Changing a minibinder against a bacterial LysR-type domain

The target is a bacterial HTH lysR-type domain-containing protein.

Target sequence: MDRLETMRVFVAVAEEEGFAPAARRLAMSPPAVTRAIAALEERIGTRLLHRTTRIVLLTEAGSRFLTDCKRIRRPV

Starting binder: MSSSKRTIRTLRRQLRILDAIRGVIVRRAGAAYRAGDDEATERYAMDLLDVLHQISKARRLLAEEERRAA

Structure prediction before any mutation:
């Protein structure tokens, strides 16, 4: 298991704008991606994605986390 | 200074502190990532999420208090 799984799964879902395409990109099952996101949100006590829309939408926290993840993965 | 104005000042100070903490965490996570230390990078990412949650909470409280003061 990749020790960066949480960051990679979240970024993939946000960039692909969907759980299914993120699962394909990561070579994970869609249920595994869903569980990884849910576990992350449960651990931190806040939502990163809106769960009630037909499309994937980032919460304010989710949008900020995505920006920071991209900064972490890029050279300064 | 009114109670509402004091509360607004406190929340704005908290947001400045939280933003500074966010910057430190992002910098440390970046260094860990470049060093290939995936365990440290993941831990910093979790810390970052906690700080972002606290920022979001403080921003909601600030917006509420600003409405009361308007």

Every structure, gain, loss and tie described here is a computational estimate, not a measurement.

Q: The binder's Ser56, on its second helix, grazes the target's Ala61. Does S56V make a better or worse predicted binder?

A: Neither; it stays comparable. Valine rests against the target's Glu60 and Ala61, apparently adding little. The starting binder remains the best design so far.

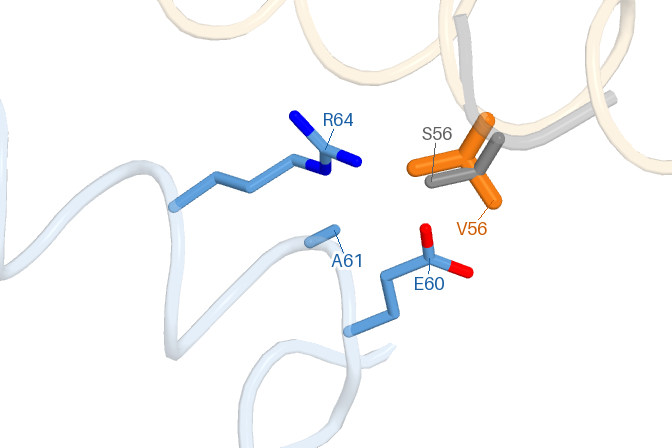
S56V near the target's Glu60, Ala61 and Arg64, with the old side chain gray, the new one orange and target residues blue. Throughout, dashed lines are the polar contacts of just the one model drawn; the text goes by what most predictions agree on, which may be fewer bonds.

Q: The binder's Gly30 brushes the target's Ile72, Ala45 sits against Phe65, and Ser56 grazes Ala61. Is predicted binding better with G30P, A45G and S56F?

A: No, far worse. The binder shifts, and although phenylalanine reaches the target's Ile44, Thr46 and Ala61, several contacts with Leu4 disappear. Proline and glycine may both destabilize the binder's helices.

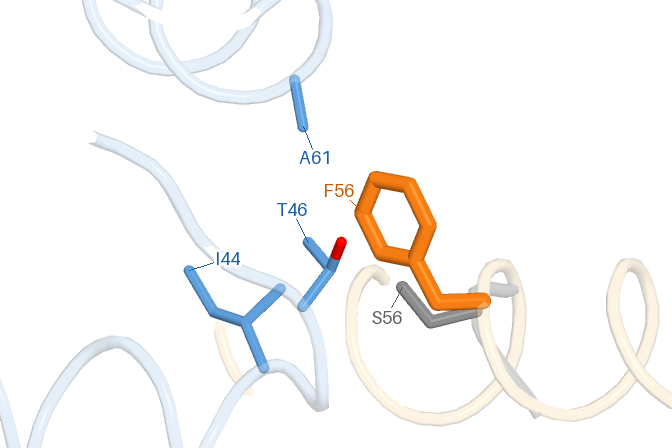
S56F by the target's Ile44, Thr46 and Ala61, with the old binder overlaid on the new pose.

Q: The binder's Ala45, Leu48 and Leu49 surround the target's Phe65, with Leu49 also reaching Leu40 and Ile44. Do A45R, L48A and L49V weaken the predicted interaction?

A: Yes, greatly, and no reliable arrangement emerges. Shrinking both leucines while adding a charge probably spoils this hydrophobic patch.

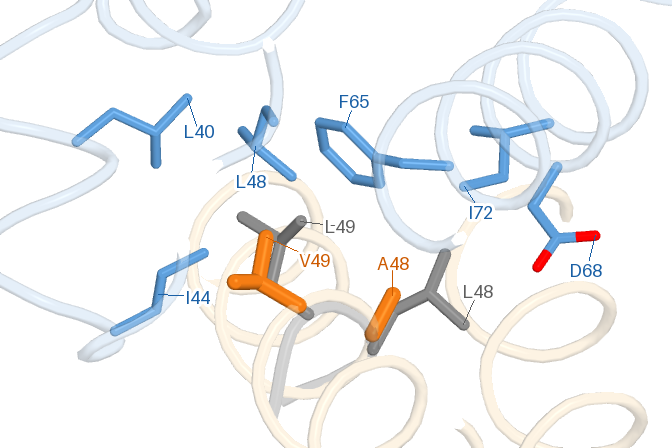
L49V and L48A overlaid on the earlier pose, near the target's Leu40, Ile44 and Phe65.

Q: The binder's Arg22 and Arg59 form salt bridges with the target's Asp68 and Glu60 respectively, while Leu52 lies against Arg64 and Phe65. After R22Q, L52A and R59V, how well should it bind?

A: Probably less well. Glutamine keeps a hydrogen bond to the target's Asp68, but both salt bridges go and alanine falls short of Phe65. Any of these losses could matter.

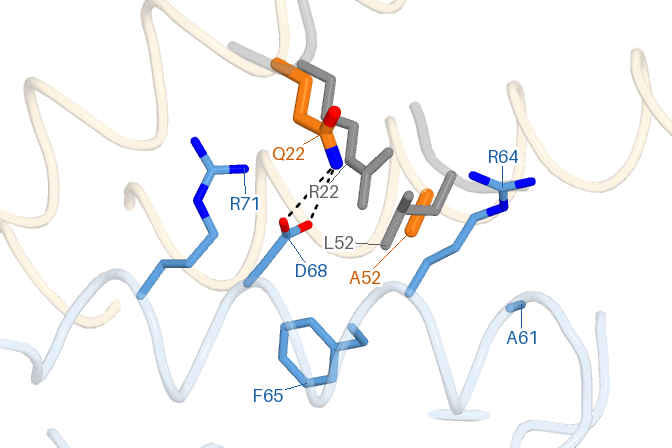
L52A and R22Q beside the target's Arg64, Phe65 and Asp68.

Q: The binder's Glu42 hydrogen-bonds to the target's Thr6, Met46 touches Thr6, Leu40 and Arg43, and Leu49 fills the patch around Phe65. Do E42Q, M46H and L49A make a better or worse predicted binder?

A: A worse one. The binder shifts, with glutamine hydrogen-bonding to the target's Asp2 and histidine to Arg43. These polar contacts apparently cannot replace the lost hydrophobic packing.

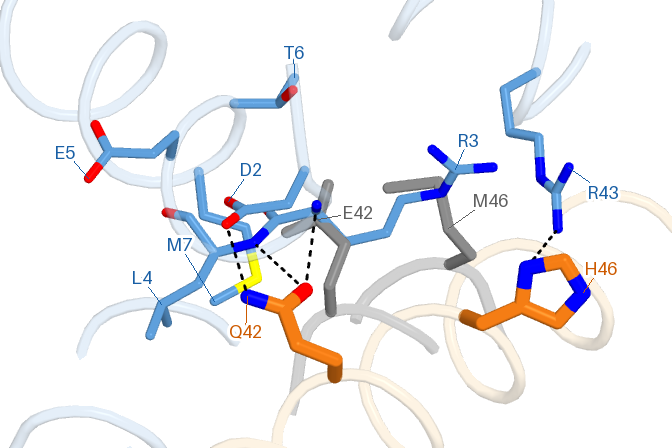
E42Q and M46H near the target's Asp2, Arg3, Leu4 and Arg43.

Q: The binder's Ile55 only skims the target's Arg64. Is predicted binding better with I55A?

A: No, about the same. Alanine makes no lasting target contact, suggesting that this position contributes little. The change is not kept.

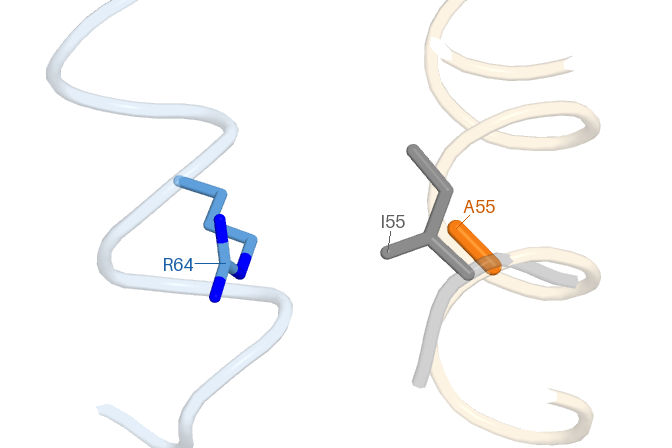
I55A beside the target's Arg64.

Q: Val26, on the binder's first helix, nestles against the target's Asp68 and Arg71. Does V26L weaken the predicted interaction?

A: Yes, it does. Leucine keeps contact with the target's Asp68 but trades Arg71 for Ile72. Valine's compact shape may fit this spot better.

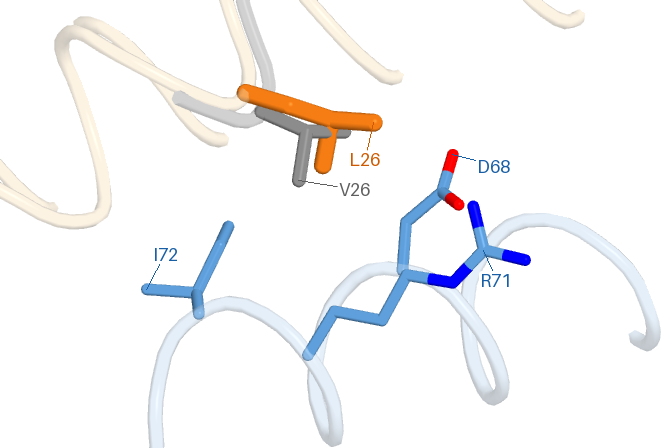
V26L among the target's Asp68, Arg71 and Ile72.

Q: The binder's Arg22 pairs with the target's Asp68, Val26 meets Asp68 and Arg71, and Tyr33 covers Leu4, Ile72 and Arg73. After R22Q, V26A and Y33K, how well should it bind?

A: Probably far less well, with no dependable placement on the target. Giving up a salt bridge and nonpolar surface together likely loosens the first helix's hold.

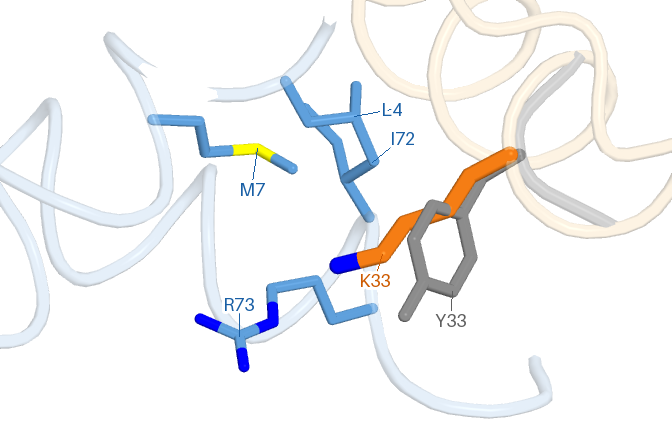
Y33K overlaid on the earlier pose, near the target's Leu4, Ile72 and Arg73.

Q: The binder's Leu48, on the second helix, touches the target's Phe65 and Asp68. Does L48F make a better or worse predicted binder?

A: A far better one. Phenylalanine keeps those neighbors and also reaches the target's Met7 and Ile72, as the binder settles into a shifted pose. The larger ring probably fills a hydrophobic hollow that leucine leaves partly empty. This candidate becomes the best design so far.

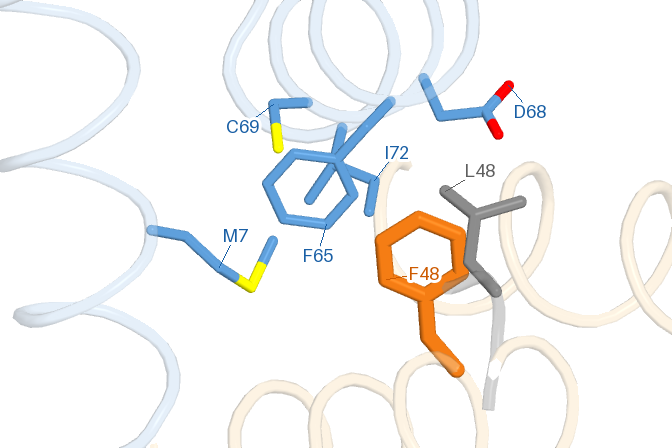
L48F among the target's Met7, Phe65, Asp68 and Ile72.

Q: The binder's Arg34 now leans on the target's Val76, while Glu42 and Arg60 hydrogen-bond to the backbone of Arg3 and Gly45 respectively. Is predicted binding better with R34L, E42D and R60Y?

A: No, worse. Leucine only grazes the target's tail, aspartate touches Leu4, and tyrosine finds no stable partner. The lost backbone hydrogen bonds are a plausible cause.

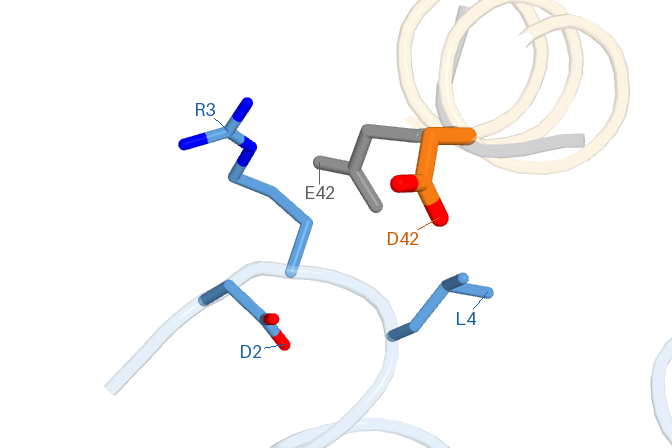
E42D near the target's Asp2, Arg3 and Leu4.

Q: The binder's Thr10 and Lys57 make no lasting target contact, and Gly30 brushes the target's Ile72. Do T10G, G30H and K57Q weaken the predicted interaction?

A: No, it tightens. Histidine hydrogen-bonds to the backbone of the target's Arg71, Ile72 and Val76 and rests against Ile72 and Arg74, while the other new residues stay clear. Anchoring the target's tail is the likeliest reason, though G30H is not tested alone. All three changes enter the best design so far.

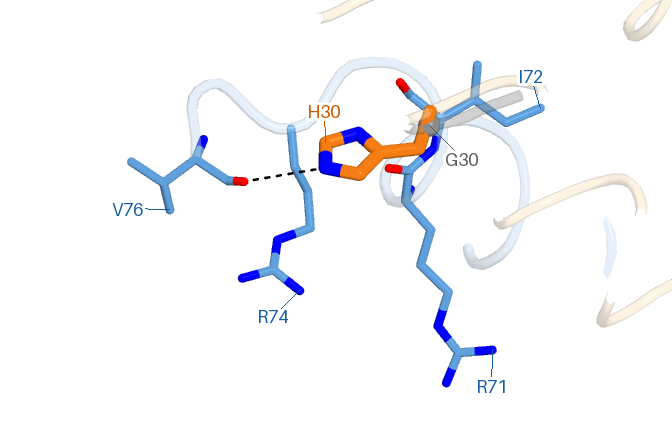
G30H beside the target's Arg71, Ile72, Arg74 and Val76.

Q: The binder's Arg22 pairs with the target's Asp68, His30 holds the tail, and Thr41 touches Leu4. After R22D, H30Q and T41Y, how well should it bind?

A: Probably far less well, and its position becomes uncertain. Aspartate may repel the target's Asp68, glutamine may miss histidine's contacts, and tyrosine may crowd Leu4.

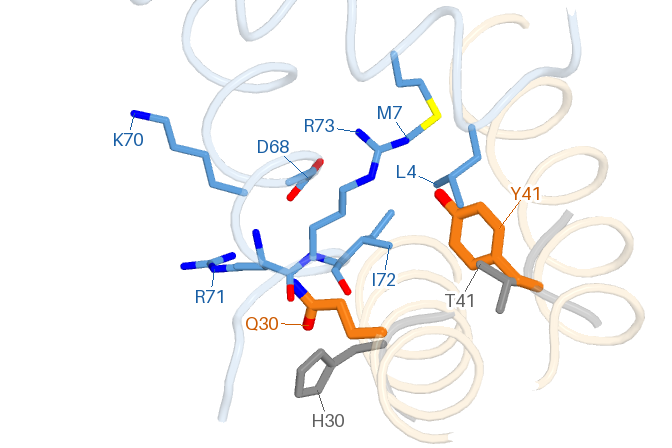
T41Y and H30Q overlaid on the earlier pose, near the target's Leu4, Arg71 and Ile72.

Q: The binder's Arg34 hydrogen-bonds to the backbone of the target's Pro75 and lies along Val76. Does R34N make a better or worse predicted binder?

A: Neither; it stays comparable. Asparagine bonds to the backbone of the target's Arg74 instead, and the binder's His30 rearranges its hydrogen bonds. The tail seems to accept either pattern. Arg34 stays.

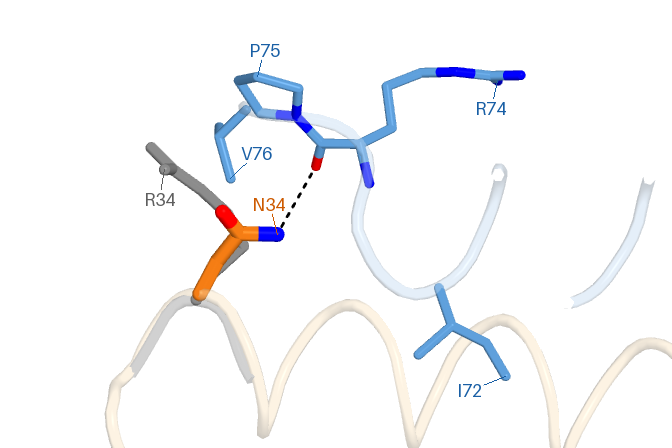
R34N by the target's Arg74, Pro75 and Val76.

Q: The binder's Val26 meets the target's Asp68 and Arg71, Arg34 holds Pro75, and Arg59 sits near the like-charged Arg64. Is predicted binding better with V26T, R34E and R59Q?

A: No, far worse, despite removing that like-charge pairing. Threonine loses contact with the target's Asp68, and glutamate lacks the bond to Pro75. These losses may contribute, but hardly explain so large a drop.

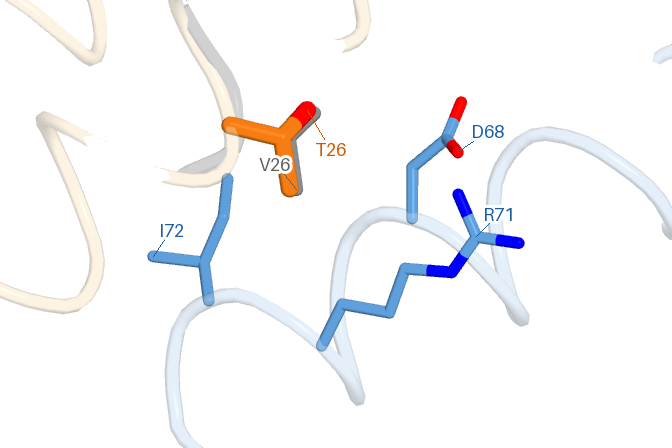
V26T beside the target's Asp68, Arg71 and Ile72.

Q: The binder's Ala45 skims the target's Arg3, Leu4 and Met7, Phe48 spans Met7, Phe65, Asp68 and Ile72, and Leu52 touches Ile44 and Phe65. Do A45V, F48L and L52A weaken the predicted interaction?

A: Yes, they do. Valine reaches the target's Met7, but leucine gives up Met7 and Ile72, and alanine loses Phe65. The hydrophobic patch is probably underfilled.

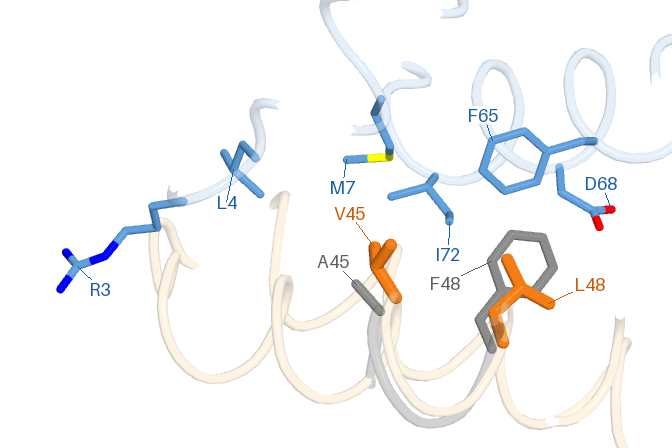
F48L and A45V near the target's Met7, Phe65 and Ile72.

Q: The binder's Met46 lies against the target's Arg3, Phe48 occupies the hollow beside Phe65, and Asp50 forms a salt bridge with Arg43. After M46D, F48R and D50W, how well should it bind?

A: Probably far less well, with no trustworthy pose. Putting a charge in the hydrophobic hollow while removing a salt bridge is likely costly.

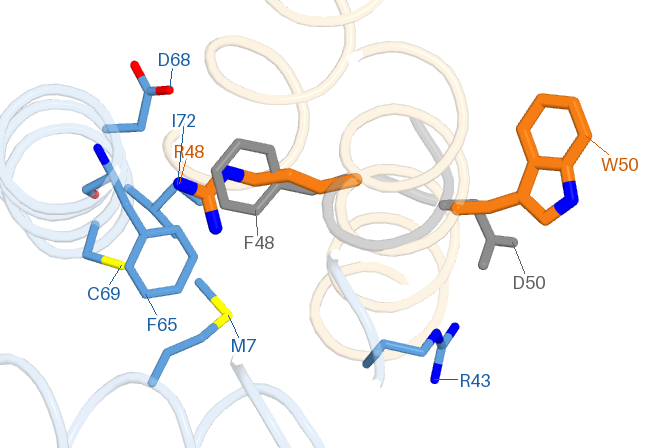
D50W and F48R overlaid on the earlier pose, near the target's Met7, Arg43 and Phe65.

The best design overall carries L48F, T10G, G30H and K57Q, and is predicted to bind far better than the starting binder.

Final sequence: MSSSKRTIRGLRRQLRILDAIRGVIVRRAHAAYRAGDDEATERYAMDFLDVLHQISQARRLLAEEERRAA

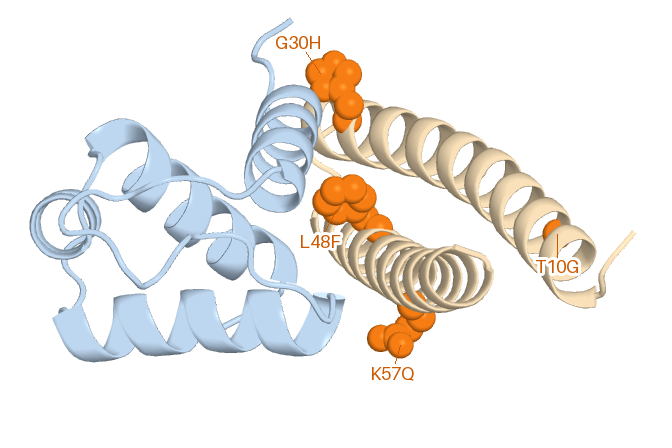
The final complex, with the target pale blue, the binder pale orange and side chains that differ from the start as orange spheres.

The predictions favor a well-filled hydrophobic center. The clearest preference is for phenylalanine at binder position 48, against the target's Met7, Phe65 and Ile72, with leucines at 49 and 52 covering Ile44 and Phe65. On the first helix, they favor compact valine at 26 and probably histidine at 30, where it can bond to the backbone of the target's tail.

Around this center, the favored design pairs the binder's Arg22 with the target's Asp68 and the binder's Asp50 with the target's Arg43, while the binder's Glu42 and Arg60 hydrogen-bond to target backbone. These are tested only in combined changes. Binder position 34 accepts arginine or asparagine, and the starting binder tolerates alanine at 55 or valine at 56.

The predictions argue against leucine at binder position 26. Less certainly, they discourage shrinking or charging the central hydrophobic residues, removing the salt bridges, and putting proline or glycine into the helices where they face the target.